Scientist: The target is a DUF3883 domain-containing protein from Hyphomicrobiales: MPLREQGVVDAIEAWLNADGFSEINAIKAGARGYDIAAKRDDTGERWLIEAKGGAYSDADTSNDAWSRTGAAFLMTAGWRFQENIPGERVAIGIPSSRWFNVHIDRIKPALKYLGISVFQVNDDGSVAFTENRPRTD

The starting design is a 78-residue minibinder: EEEENLPPEEEEKIMAKYTDEELKKKVKKAIKRLEKAFDEKGIKNRGYIKAVKELAKKLDNPKSVLYIVNMFYAAVLQ

Computed backbone of the complex, before any changes:
């Protein structure tokens, strides 16, 4: 079973703490809906992260992972292009699991083009971070 | 005209039947459908639409763009 959302959030928060981020807030904000906000110390950039996890049910299906990955992508795309402030970065957080990986891999070229980064959280809590910088040209 | 939001595996099979030019036309129709769904749901944030339009303009892969637009549409309906 893929990690639940809280497990994804907890792992990303720990990773951020270890990797030069500060001002970390892992509380859901109702109005904007992001799960994690942080500041990257070396650049001063603010990061907003939308995390999704597996369902509480035992089912690990392609459609469930597709729907959850799609929701995270939709949310971050909205932040990226309408309420983005210069220097603000956005990212998707998902479990590194069979179906989540299939769907994230299919959209990776688009995420790179749009400047939307990805956190993939393994079952042991380790994090693979793919940084996609917003294009300047 | 019926528009279906199929599971990704079945949608991939259907996309294989079309040329890139046909898929680009389907992308344009899918974007208009997404905009209509946003209007019907009262969603004012148009960043999602800007993202899809940028992808359609810059990526030379209409299958990937259509996949993403349909993914967004499914998310809006829920």
């Amino acid at each position: 079973m893929p990690l639940r959302e809280q497990g994804v959030v907890d792992a990303i928060e720990a990773w951020l703490n270890a990797d030069g981020f500060s001002e970390i807030n892992a509380i859901k904000a109702g109005a904007r809906g992001y799960d994690i906000a942080a500041k990257r110390d070396d650049t001063g950039e603010r990061w907003l992260i939308e995390a999704k996890g597996g369902a509480y049910s035992d089912a690990d299906t392609s459609n469930d992972a597709w729907s959850r990955t799609g929701a995270a992508f939709l949310m971050t795309a909205g932040w990226r292009f309408q309420e983005n402030i210069p220097g603000e970065r956005v990212a998707i957080g998902i479990p590194s699991s069979r179906w989540f990986n299939v769907h994230i891999d299919r959209i990776k070229p688009a995420l790179k083009y749009l400047g939307i980064s990805v956190f993939q959280v393994n079952d042991d809590g380790s994090v693979a971070f793919t940084e996609n910088r917003p294009r300047t040209d | 005209e019926e528009e279906e939001n199929l599971p990704p595996e079945e949608e991939e099979k259907i996309m294989a039947k079309y040329t890139d030019e046909e898929l680009k036309k389907k992308v344009k129709k899918a974007i208009k459908r997404l905009e209509k769904a946003f209007d019907e749901k009262g969603i004012k944030n148009r960043g999602y639409i800007k993202a899809v339009k940028e992808l359609a303009k810059k990526l030379d892969n209409p299958k990937s763009v259509l996949y993403i637009v349909n993914m967004f549409y499914a998310a809006v309906l829920q």

Where do they meet?

Colleague: Along a helical face of the target. Binder helix 4 lies across target W66, G70, F73, L74 and I107, helix 3 covers target F81, A110, Y113 and L114, and helix 1 reaches target H103 and R106. All structures and binding effects here are computational predictions, not experimental measurements.

Scientist: What does R46L do to the binder?

Colleague: Predicted affinity is about the same, so the starting design remains the parent, the best variant so far. This loop arginine only grazes target Q82, and leucine finds no lasting contact. Binder Y67 loses its hydrogen bond to target W66 without apparent cost.

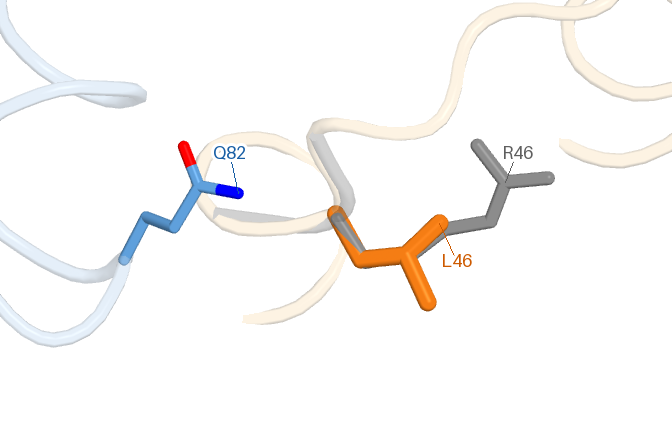
R46L near target Q82, with the old side chain gray, the new one orange and target residues blue. Each close-up shows one of several predicted models, with close polar atoms joined by dashes; the description keeps to bonds found in a majority of the models.

Scientist: And S64L, in helix 4?

Colleague: It is predicted to bind more tightly and becomes the parent. Serine makes no consistent contact, whereas leucine rests against target R106 and I107, probably burying nonpolar surface that serine cannot reach. Binder P8 also gains contact with target N63, while the hydrogen bond from binder Y67 to target W66 goes.

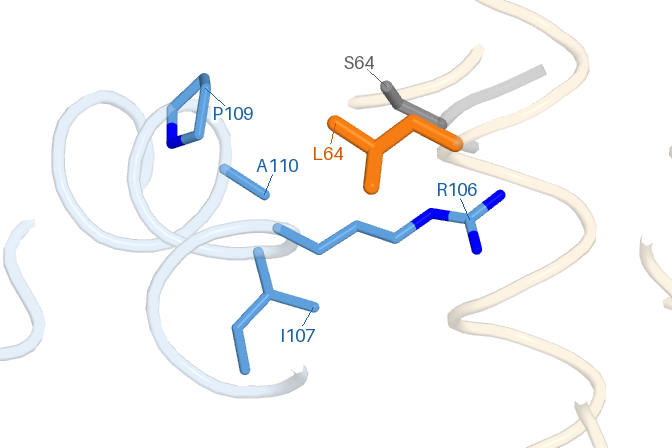
S64L with target R106, I107, P109 and A110.

Scientist: What about I68Y with M71I, in the same helix?

Colleague: Predicted affinity is far lower, and the pair is dropped. Tyrosine keeps target F73 and I107, adding A110 and a hydrogen bond to the R106 backbone. Isoleucine at 71 keeps target W66 and G70 but trades T69 for F73. Meanwhile, binder P8, L59 and L64 lose target N63, A110 and R106, respectively. A larger ring or a β-branched side chain may disturb how the helix sits, but the two effects cannot be separated.

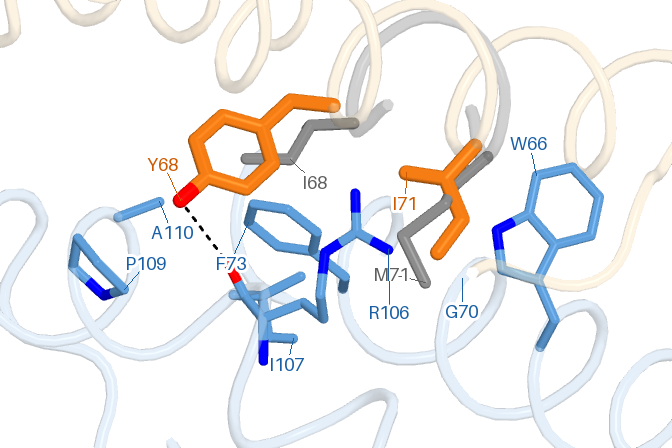
I68Y and M71I with target W66, G70, F73, R106, I107 and A110.

Scientist: How does E9I fare, in helix 1?

Colleague: Predicted binding hardly changes, so the parent stays. Glutamate hydrogen-bonds to target S62, while isoleucine has no stable partner, and binder P8 leaves target N63. Those contacts seem dispensable in this parent.

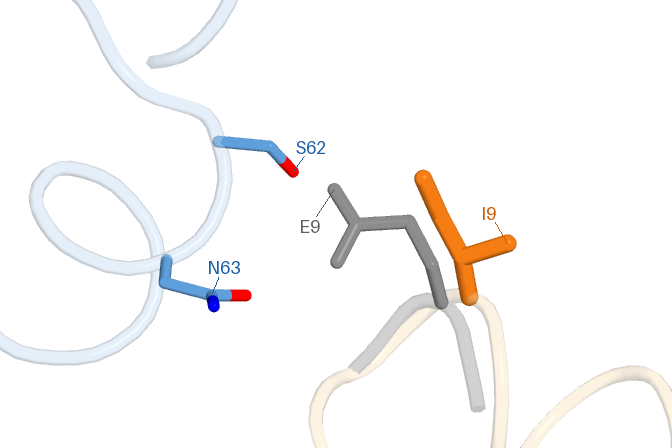
E9I with target S62 and N63.

Scientist: And N70R, in helix 4?

Colleague: It is predicted to bind about as well as the parent and is not kept. Asparagine and arginine both merely brush target W66, so the added charge probably has little to act on. Binder F38 loses contact with target L74.

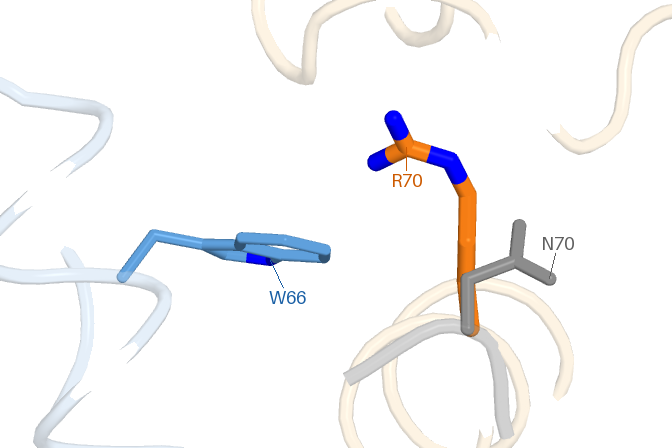
N70R beside target W66.

Scientist: What does N70W do there?

Colleague: Predicted affinity is again level, and asparagine stays. Even tryptophan only skims target W66, suggesting that this position lies largely outside the interface. The hydrogen bond from binder E9 to target S62 disappears.

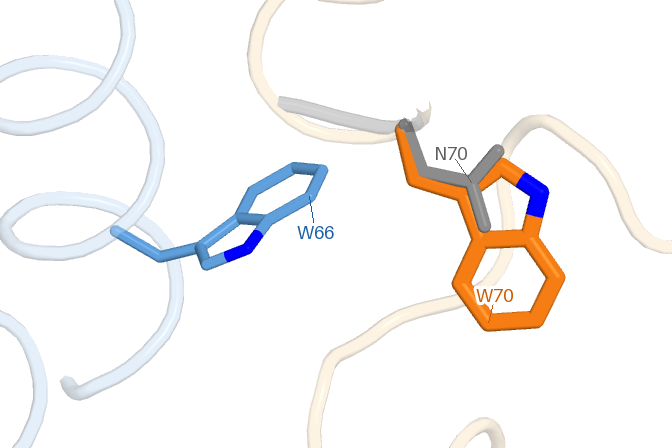
N70W beside target W66.

Scientist: What about G47N, in helix 3?

Colleague: It leaves predicted binding essentially unchanged and is set aside. Glycine scarcely reaches target A77, G78 and F81; asparagine sits against G78 and F81 and hydrogen-bonds to the F81 backbone. Binder L64 gains target P109, but binder F38 and A51 lose target L74 and L114, respectively, so gains and losses may cancel.

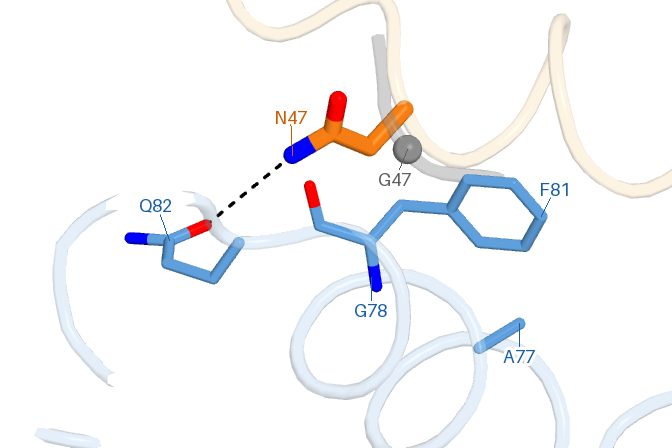
G47N with target A77, G78, F81 and Q82.

Scientist: And E12Q in helix 1 with L55F in helix 3?

Colleague: Together they give similar predicted affinity, so neither carries forward. Glutamine still touches target R106 but cannot form glutamate's salt bridge. Binder E9 now bridges to that arginine and contacts target W99, perhaps compensating. Phenylalanine meets target A110, Y113 and L114, just as leucine does. Binder K50 gains a hydrogen bond to the target F81 backbone, while binder L64 loses target R106 and binder F72 loses target A77.

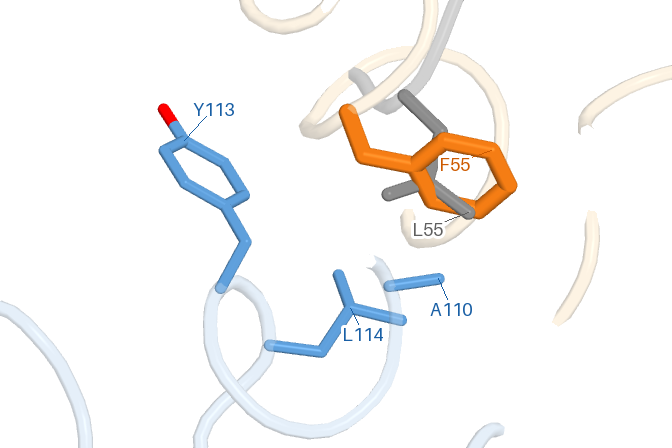
L55F with target A110, Y113 and L114.

Scientist: How about P8L in helix 1 with A75V in helix 4?

Colleague: The pair is predicted neither to strengthen nor to weaken binding appreciably, and the parent stands. Proline touches target N63, W66 and H103, whereas leucine retains only W66. Valine adds target G70 to alanine's A71 and L74. Other changes are mixed: for example, binder Y67 regains its hydrogen bond to target W66, while binder E9 loses its bond to target S62.

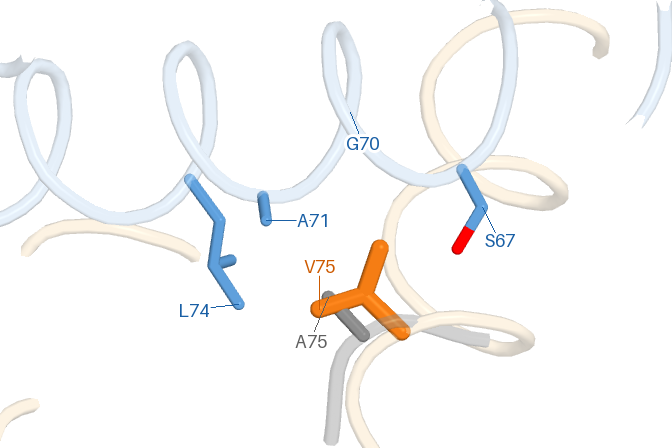
A75V with target S67, G70, A71 and L74.

Scientist: What does L55I do?

Colleague: Predicted affinity barely moves, so leucine remains. Isoleucine holds target A110 and L114 but not Y113. Binder N70 settles against target W66, and binder F72 leaves target A77. This patch seems to tolerate different hydrophobic shapes.

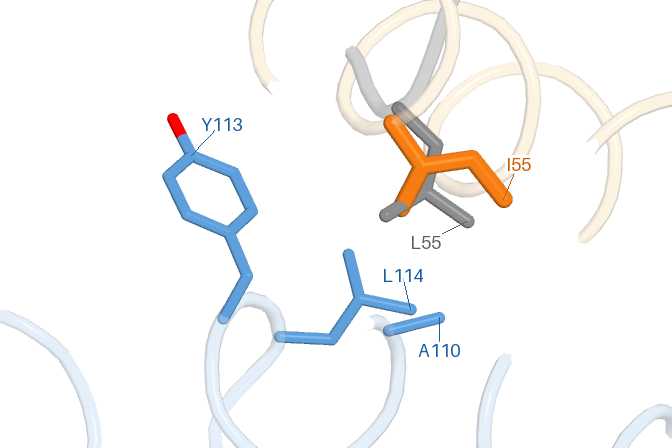
L55I with target A110, Y113 and L114.

Scientist: And Y48P, in helix 3?

Colleague: That mutation is predicted to strengthen binding, and it joins S64L in the parent. Tyrosine in the preceding parent contacts target L74, while proline fits against L74, A77 and G78. Proline is often tolerated near the start of a helix, and its compact ring may suit the small alanine and glycine opposite. Binder L64 and V76 gain target P109 and L74, respectively, though binder P8 loses target N63.

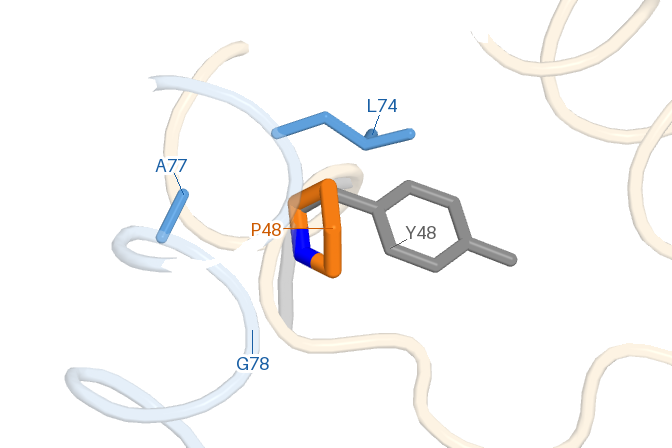
Y48P with target L74, A77 and G78.

Scientist: What happens with E9D and L55F together?

Colleague: This variant is predicted to bind more weakly and is discarded. The shorter aspartate loses glutamate's hydrogen bond to target S62, while phenylalanine keeps leucine's partners. New hydrogen bonds link binder N45 to target E83 and the binder R46 backbone to target Q82. Both E9I and the earlier pair containing L55F are roughly neutral in the previous parent, so the contacts do not settle the cause.

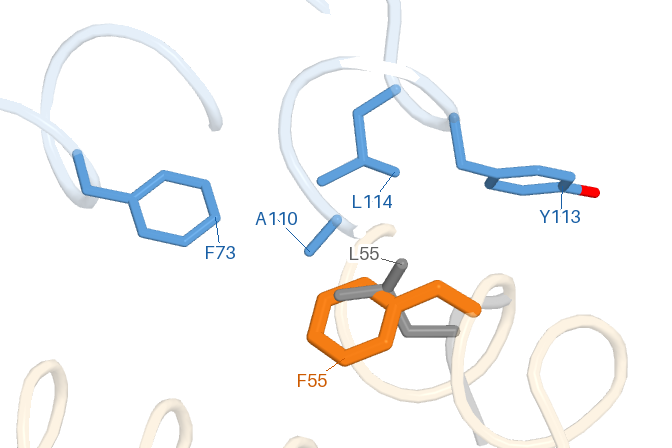
L55F with target F73, A110, Y113 and L114.

Scientist: And A75L?

Colleague: Predicted affinity is comparable, and alanine stays. Leucine exchanges target A71 and L74 for G70. Binder L64 loses target I107, and binder Y67 shifts its hydrogen bond from target H103 to W66 while giving up its packing against that tryptophan. The extra bulk appears to rearrange contacts without net benefit.

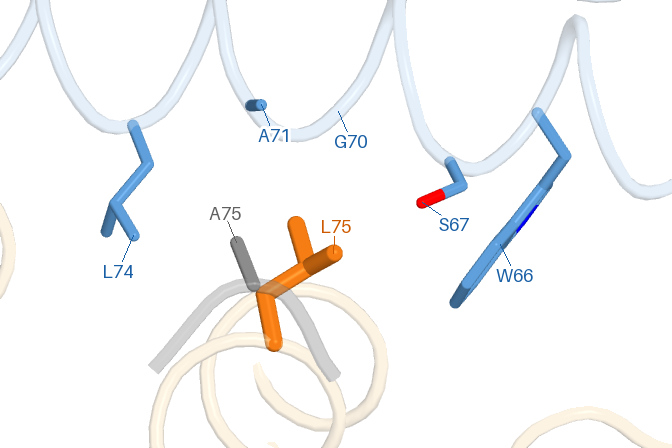
A75L with target W66, S67, G70, A71 and L74.

Scientist: What does N70R do in this parent?

Colleague: It makes little difference to predicted binding and is left out. Like asparagine, arginine has only a glancing contact with target W66. Binder N45 gains a hydrogen bond to target Q82, with no evident effect.

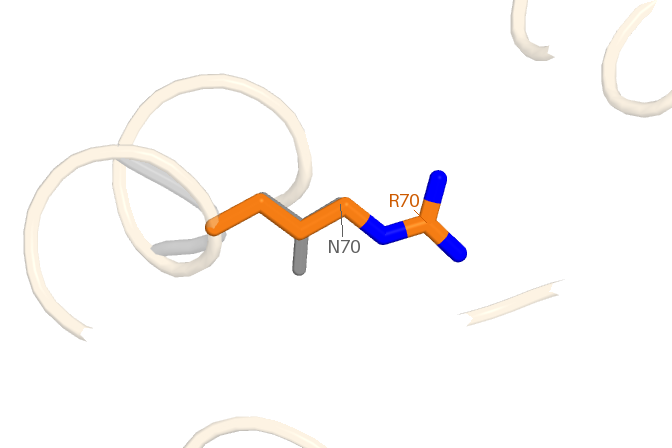
N70R, with no target residue close enough to be drawn.

Scientist: How about K58S and L59S, where helix 3 runs into a loop?

Colleague: Predicted affinity holds steady, so the parent is unchanged. Serine 58 keeps lysine's contact with target Y113 and adds a hydrogen bond, as binder E54 loses both kinds of contact with that tyrosine. Serine 59 gives up leucine's contact with target A110. Binder L64 leaves target P109, and binder E12 gains packing against target R106. This part of the interface seems forgiving.

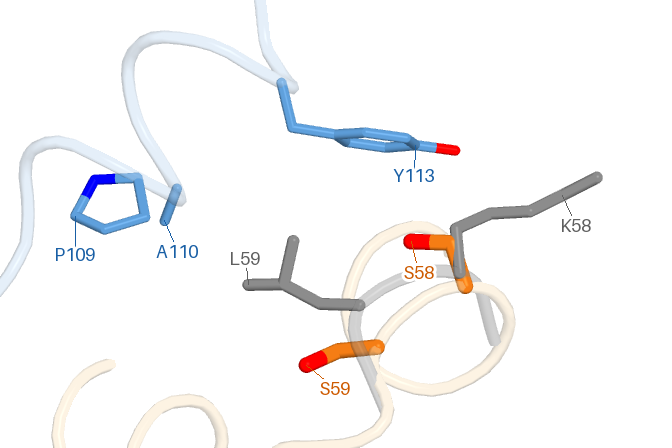
K58S and L59S with target P109, A110 and Y113.

Scientist: And E12V in helix 1 with A74Q in helix 4?

Colleague: Predicted affinity is higher, and both carry forward. Valine gives up the salt bridge and hardly reaches target R106, which binder L64 also leaves. Glutamine lies against target W66, as alanine does. The gains appear elsewhere: binder N5 meets target W66, and binder P8 meets target S62 and N63. The binder's N-terminal segment may settle more closely, but neither mutation can be credited alone.

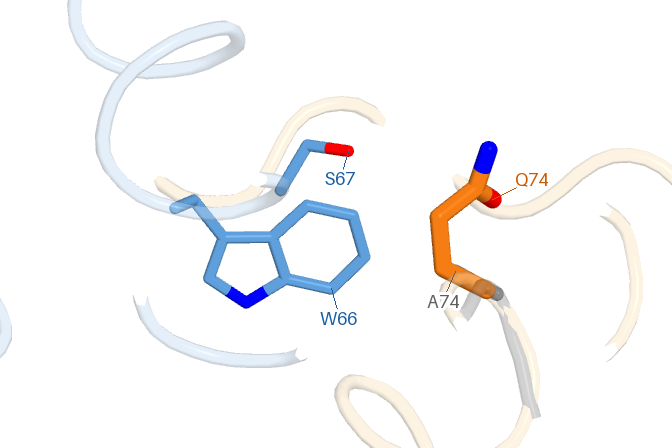
A74Q with target W66 and S67.

Scientist: Which variant is best overall?

Colleague: The one carrying E12V, Y48P, S64L and A74Q, which is predicted to bind far more tightly than the starting design: EEEENLPPEEEVKIMAKYTDEELKKKVKKAIKRLEKAFDEKGIKNRGPIKAVKELAKKLDNPKLVLYIVNMFYQAVLQ

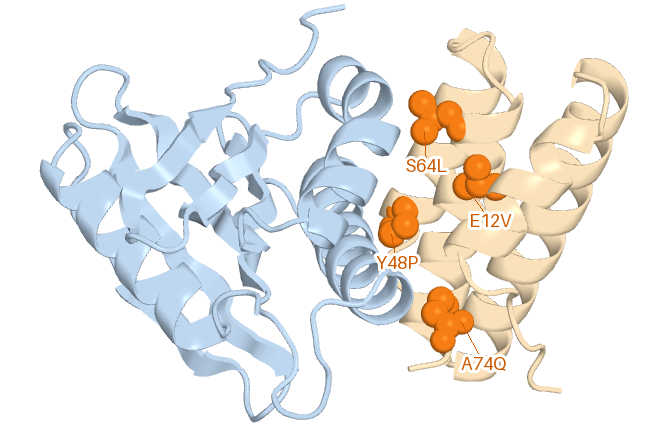
The final complex, with the target pale blue, the binder pale orange and side chains that differ from the start as orange spheres.

Scientist: So what does this target want from a binder?

Colleague: The predictions favor a hydrophobic face on helix 4. Binder L64 covers target I107 and P109, while binder I68, M71, F72 and A75 line the surface around target G70, F73 and L74. Binder Y67 combines aromatic packing against target W66 with hydrogen bonds to target H103 and R106. On helix 3, they favor compact proline at 48, opposite target A77 and G78, with nonpolar A51 and L55 covering target F81, A110, Y113 and L114. Binder V12 and Q74 are favored as a pair, so a salt bridge from position 12 appears unnecessary.

The combinations to avoid are I68Y with M71I, above all, and E9D with L55F. Larger side chains at binder 47, 70 or 75 bring no predicted gain, and an extra hydrogen bond need not help when surrounding packing is lost.